# Edits to a nanobody directed at a MerR family regulator

The site on the MerR family transcriptional regulator of Helicobacter rodentium posed a problem of mixed chemistry. Its helices placed aromatic and aliphatic side chains beside charged ones, so a binder had to cover nonpolar surface while leaving polar groups with water or a hydrogen-bonding partner.

Target sequence: MTYTILEAEHKSGIPSRKIRFWLDKGLFPNIYKDKNGVRLFNQKDIDWLCWINLYRELGMSIKELKYYKDLCEKGDDTLRERLKIIQAQKKKNLAQLAKAQENIAM

Starting nanobody (VHH) sequence: QVQLQESGGGLVQPGGSLRLSCAASGSTIEDNVMGWYRQAPGKQREPVAISDPAGLIAYAEPVKGRFTISRDNAQNKVYLQMNSLKPEDTAVYYCWLLEFANIRSSWGQGTQVTVSS

This is the structural model for those sequences.
Amino acid sequence: MTYTILEAEHKSGIPSRKIRFWLDKGLFPNIYKDKNGVRLFNQKDIDWLCWINLYRELGMSIKELKYYKDLCEKGDDTLRERLKIIQAQKKKNLAQLAKAQENIAM
Amino acid sequence: QVQLQESGGGLVQPGGSLRLSCAASGSTIEDNVMGWYRQAPGKQREPVAISDPAGLIAYAEPVKGRFTISRDNAQNKVYLQMNSLKPEDTAVYYCWLLEFANIRSSWGQGTQVTVSS
């Protein structure tokens, strides 16, 4: 029920070097370590990896991802604020697309 | 509990087309991240196409321009239109849902796509 970094790579499709980068940035503050100090991922950690990978690709910062995760851990009372964060990211991506299209037309 | 059921896989010749369908129950797709992954024999599972609830879509580089992910929120289904199929597209294709509220993934059982001459 737990996975090494290499097993997490197989389950998520995310390269282990990318996973290690996010570990070093503190995106998994509660990750379990075994008696030898090896980090082990449970299924919730794998799902969080997939979330990080998606929203990093869409331009969300490490700070924003940490804040989002903190809100998730506070439960359903924060659902509305979490929706606002994702909508704000969509606005940023649409604005970037419009700017890129304007630059190409120049 | 979320359940995902894929259909539409099969045997097709190179250059052919298939449309995969994924029916979701136990949660609505409208509010969740939906996607397709694939796993070829002896390879790692890899993302193919991902659609977030805000309408942003990402495709794996090998399938760009050939595959299209789409949603039917009314029928609670997600689709993968696969055109110009190549032998390297041969894999088991999995429907994937990532719950927005709980950050919890759900997987279908997979559907086989075989592209051979």

All structures and binding outcomes were computed, not measured. Residues were numbered sequentially along each chain, not by an antibody scheme. Every edit was made in the binder, and each candidate was compared with the parent sequence, the best design up to that point.

(1) Candidate V33I/F100I was predicted to lower affinity. In the parent sequence, V33 in CDR1 lay against target L54, and F100 in CDR3 nestled among target W51, Y68, L79, R82, L83 and I86. The candidate could not be placed reliably, and neither edit could be blamed alone.

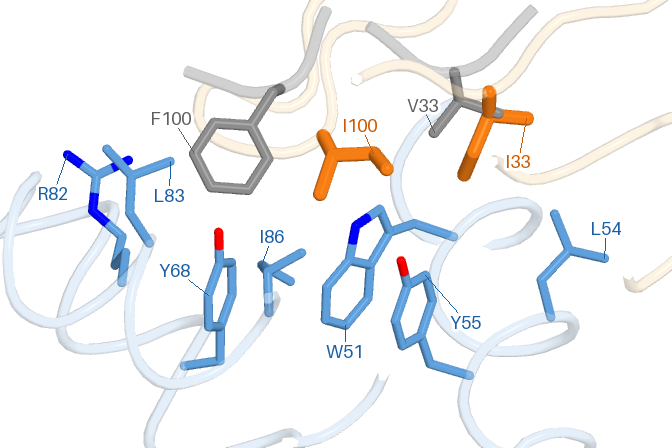
V33I/F100I near target W51, L54, Y68 and I86, with old side chains gray, new ones orange and target residues blue. Throughout, dashed lines are the polar contacts of just the one model drawn; the text counts only contacts that most of the models share.

(2) L56F yielded a binder expected to grip the target just as firmly as the parent sequence. The CDR2 leucine touched target L58 and N93, whereas phenylalanine touched L54, E57 and L58. The ring apparently traded one patch for another, and it was not kept.

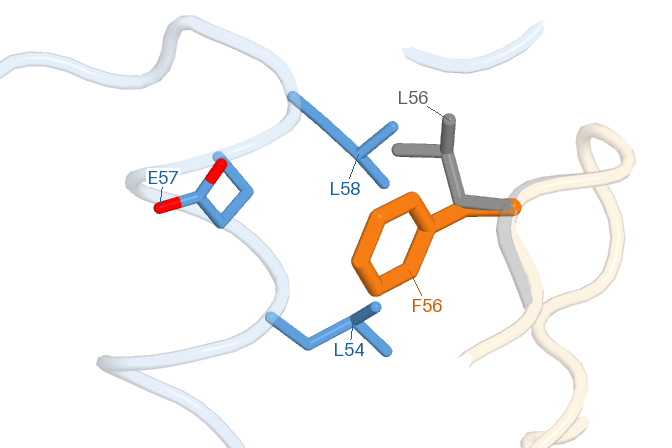
L56F beside target L54, E57 and L58, with the old binder laid onto the new pose.

(3) Modelled binding deteriorated after L98F/S105H. In CDR3, L98 had packed against target C50 and W51, while S105 had hydrogen-bonded to target D47 through both backbone and side chain. No dependable pose emerged. Crowding by either ring, or loss of the serine hydroxyl, might have been responsible.

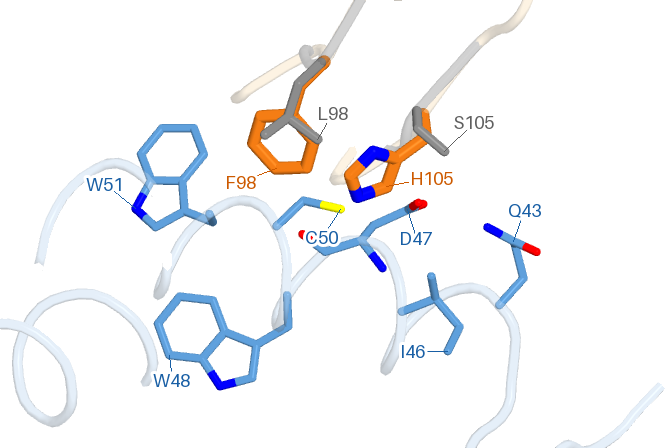
L98F/S105H laid onto the earlier pose, near target D47, C50 and W51.

(4) R104L made no appreciable difference to predicted binding. Both side chains at this CDR3 position only grazed target D47, suggesting that the positive charge contributed little. New hydrogen bonds from binder Q44 to target E9 and from the binder N102 backbone to target K44 brought no advantage, and the edit was dropped.

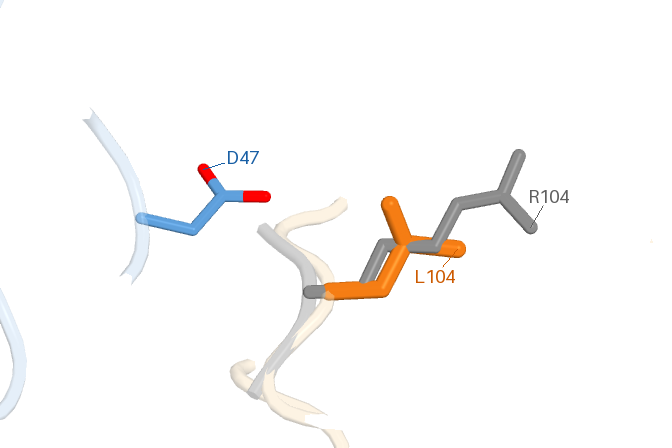
R104L beside target D47.

(5) With I103V, computed target engagement was comparable to that of the parent sequence. The shorter CDR3 side chain kept target D47, W48 and W51 but no longer reached Y68 or C72. Backbone hydrogen bonds from binder N102 and V103 to target K44 may have compensated. Isoleucine was retained.

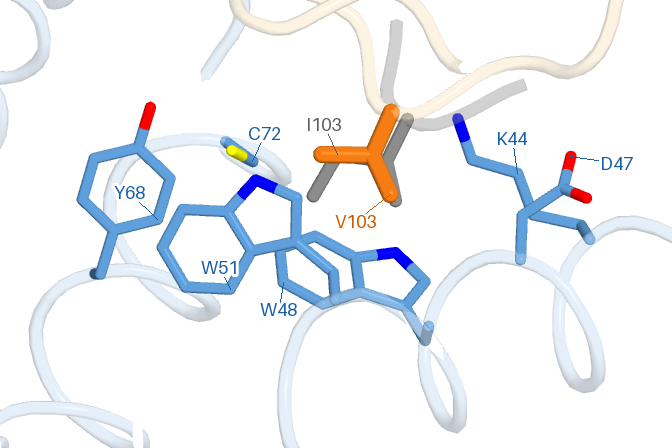
I103V among target K44, D47, W48, W51, Y68 and C72.

(6) Candidate F100W/I103V was predicted to preserve affinity. Tryptophan kept target W51 and I86, gave up Y68, L79, R82 and L83, and reached Y55 and K90, hydrogen-bonding to Y55. Valine again lay against target D47, W48 and W51. The site appeared to accommodate a larger ring without rewarding it, and neither edit was kept.

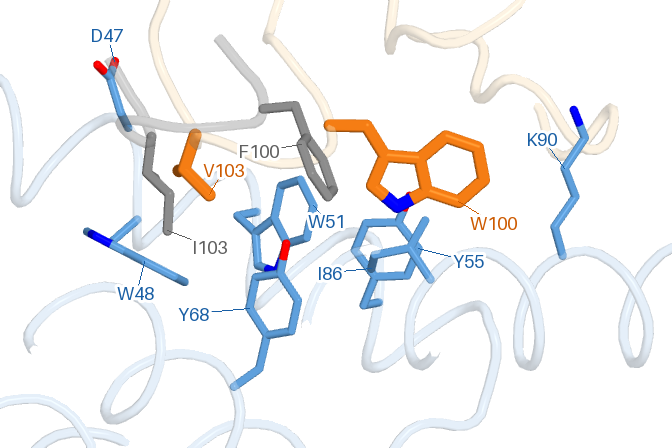
F100W/I103V near target W48, W51, Y55, I86 and K90.

(7) P53T gave a binder modelled to hold the target about as firmly as the parent sequence. The CDR2 proline had brushed target Y55, and threonine instead brushed target I86. Such marginal contacts probably mattered little in this pose, and proline stayed.

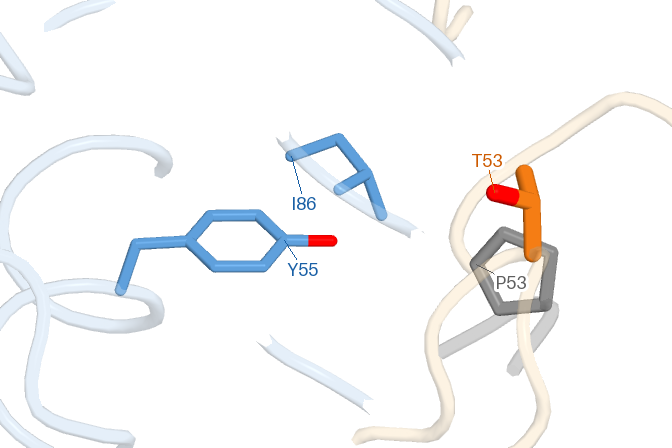
P53T near target Y55 and I86.

(8) Predicted binding remained comparable after R104H. Histidine stayed peripheral, skimming target K44 as well as D47. The backbones of binder N102 and I103 gained hydrogen bonds to target K44, while binder F100 lost its packing on target W51. The edit was not adopted.

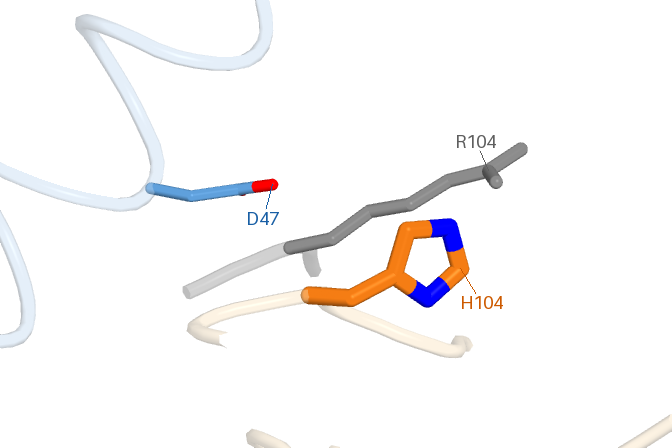
R104H beside target D47.

(9) R104E left expected binding essentially unchanged. Glutamate made only glancing contact with target K44 and D47. Binder N102 again bonded to target K44, and binder F100 again lost target W51. Tolerance of charge reversal argued against an important salt bridge here, and the parent sequence stood.

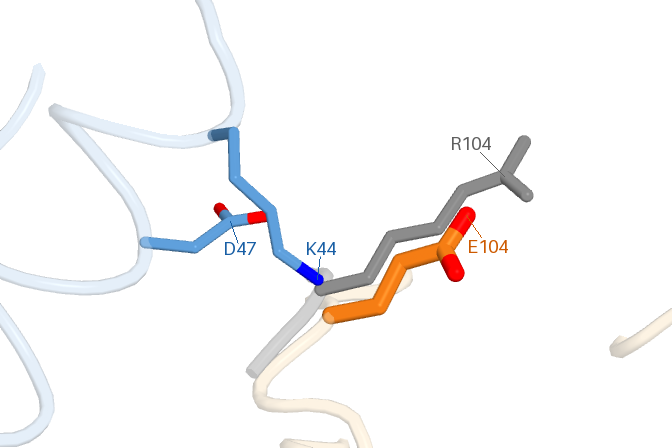
R104E near target K44 and D47.

(10) With L56T/L98I, computed engagement improved, and this candidate became the parent sequence. The smaller, polar T56 kept target L58 but left N93, and I98 kept target W51 but left C50. Binder P53 and A101 gained packing on target I86 and L79, respectively, while binder Q44 and W96 lost target H10 and C50. The gain may have reflected this redistribution, but neither edit was tested alone.

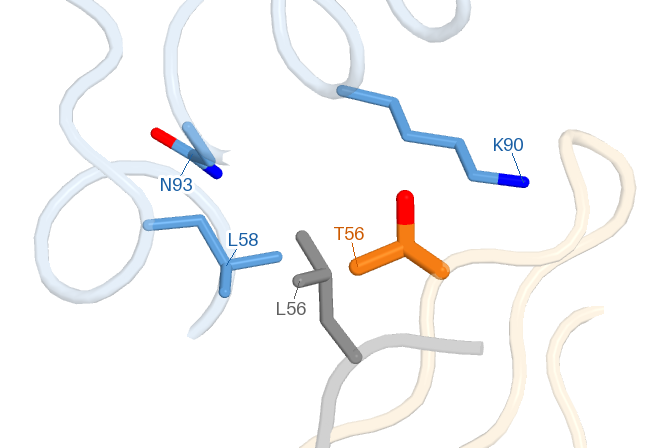
L56T near target L58, K90 and N93.

(11) Candidate F100I was predicted to lower affinity sharply. Phenylalanine had packed among target W51, L79, R82, L83 and I86, with a backbone hydrogen bond to R82. With isoleucine, no reliable pose was found. The smaller, branched side chain presumably could not replace the ring in this background.

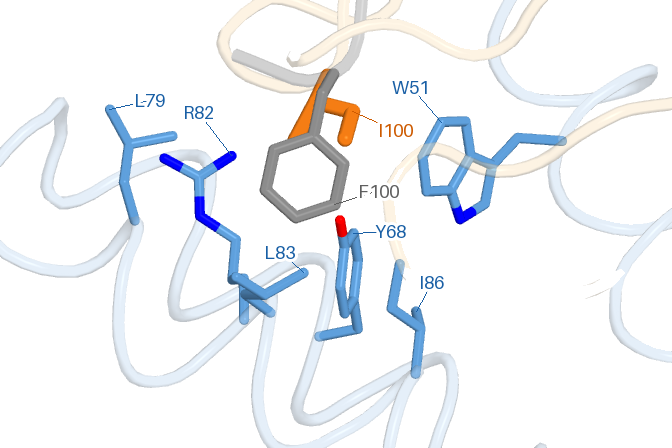
F100I laid onto the earlier pose, among target W51, Y68, L79, R82, L83 and I86.

(12) D52H/I98R yielded a binder expected to grip far less firmly than the parent sequence. D52 in CDR2 had hydrogen-bonded to target Y55, and binder I98 had rested on target W51. The candidate's placement was uncertain. Burying arginine's charge was a plausible cost, although the histidine could also have contributed.

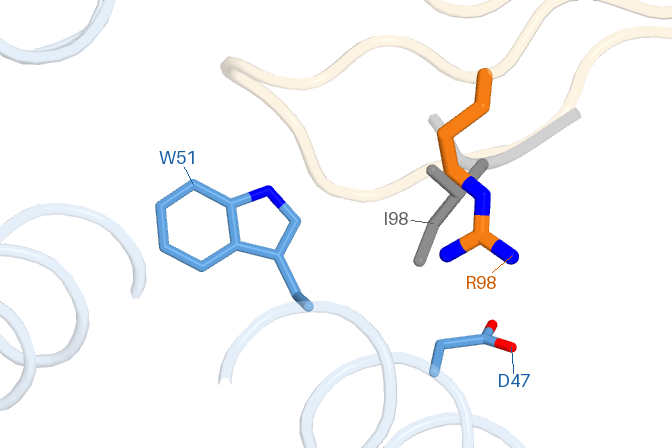
I98R near target D47 and W51.

(13) Modelled binding deteriorated after I103Y. Tyrosine preserved the packing on target D47, W48, W51 and C72 and added a hydrogen bond to target K69. The contacts did not explain the decline.

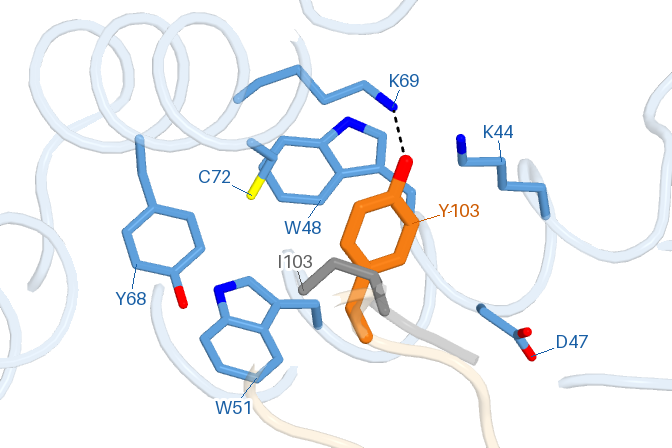
I103Y among target D47, W48, W51, K69 and C72.

(14) A58N made predicted binding much weaker. The CDR2 alanine had only lightly touched target L58, yet the candidate had no trustworthy pose. A larger, polar amide may have fitted poorly beside that leucine in this arrangement.

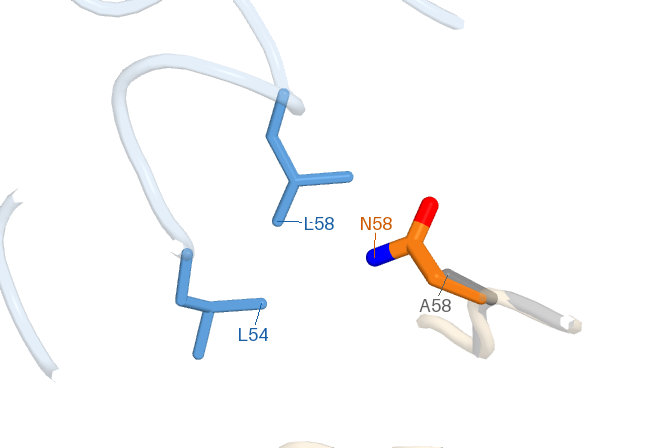
A58N laid onto the earlier pose, near target L54 and L58.

(15) With I98L/F100I, computed engagement improved, and both edits were carried forward. The pose shifted, and the restored L98 reached target D47 and C50 as well as W51. Binder I100 left target L79, R82 and L83, packed on W51, Y55 and I86, and made backbone hydrogen bonds to W51 and Y68. Binder A101 and N102 gained hydrogen bonds to target Y68 and R82, respectively, while binder D52 exchanged its bond to target Y55 for packing on L54. Since F100I alone had been harmful in candidate 11, leucine at 98 apparently permitted the new fit. It had not sufficed in candidate 1, which carried I33 and L56.

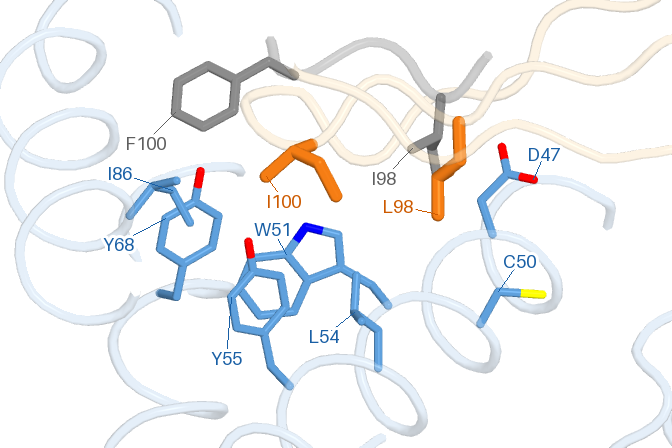
I98L/F100I among target D47, C50, W51, Y55, Y68 and I86.

(16) Candidate A58N was predicted to enhance affinity and became the parent sequence. Neither alanine nor asparagine touched the target consistently, and binder L98 lost its packing on target W51, so the contacts left the gain unexplained. The shifted pose may have removed the penalty seen in candidate 14.

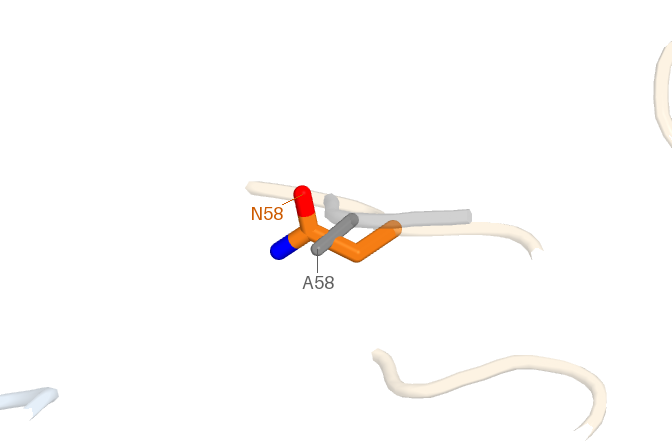
A58N, with no target residue close enough to be drawn.

(17) D52G yielded a binder modelled to grip more firmly than the parent sequence, and it was kept. Aspartate had lain against target L54, which glycine scarcely touched. Binder V33 now packed on that leucine, and framework Q44 gained packing and a backbone hydrogen bond with target H10, although binder Y37 lost its bond to the target K11 backbone. Removing a carboxylate from a nonpolar surface plausibly helped once its bond to target Y55 was gone.

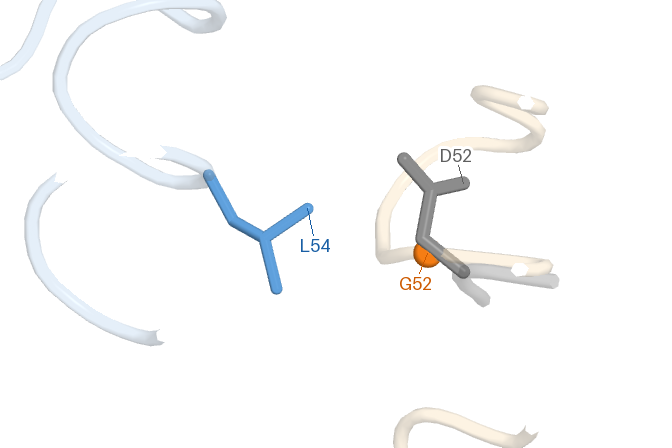
D52G beside target L54.

The best design overall was candidate 17, which carried D52G/L56T/A58N/F100I relative to the start. It was predicted to bind far better than the starting nanobody, with a confidently modelled interface.

Final sequence: QVQLQESGGGLVQPGGSLRLSCAASGSTIEDNVMGWYRQAPGKQREPVAISGPAGTINYAEPVKGRFTISRDNAQNKVYLQMNSLKPEDTAVYYCWLLEIANIRSSWGQGTQVTVSS

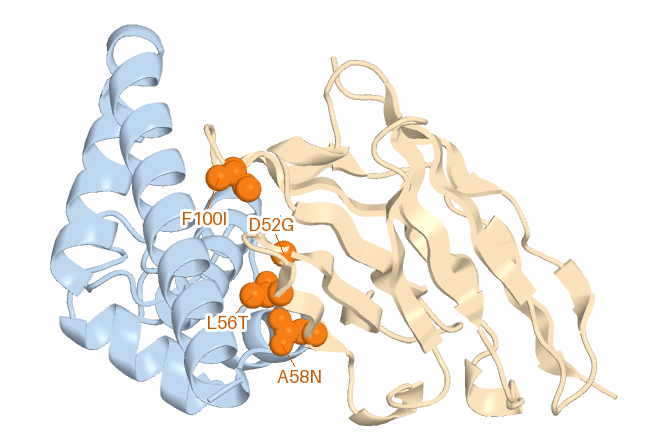
The final complex, with the target pale blue, the binder pale orange and side chains that differ from the start as orange spheres.

Taken together, the predictions favored an interface carried by CDR3, with aliphatic L98, I100 and I103 gathered around target W51. Hydrogen bonds bordered this core, linking the binder's I100 backbone to target W51 and Y68, its A101 backbone to target Y68 and R82, its N102 to target R82, and its S105 to target D47. Small nonpolar binder residues V33, P53 and A54 covered the patch formed by target L54, Y55 and L58, while framework Q44, E46 and P47 met target H10 and S12.

In CDR2, the favored combination was glycine at 52, threonine at 56 and asparagine at 58, whereas binder position 104 tolerated varied chemistry in the starting background. The predictions disfavored tyrosine at 103 and the paired edits that put phenylalanine or arginine at 98, or histidine at 52 or 105. They also disfavored F100I alongside I98 or V33I, and A58N before the pose shifted, so the value of these two edits depended on the rest of the binder.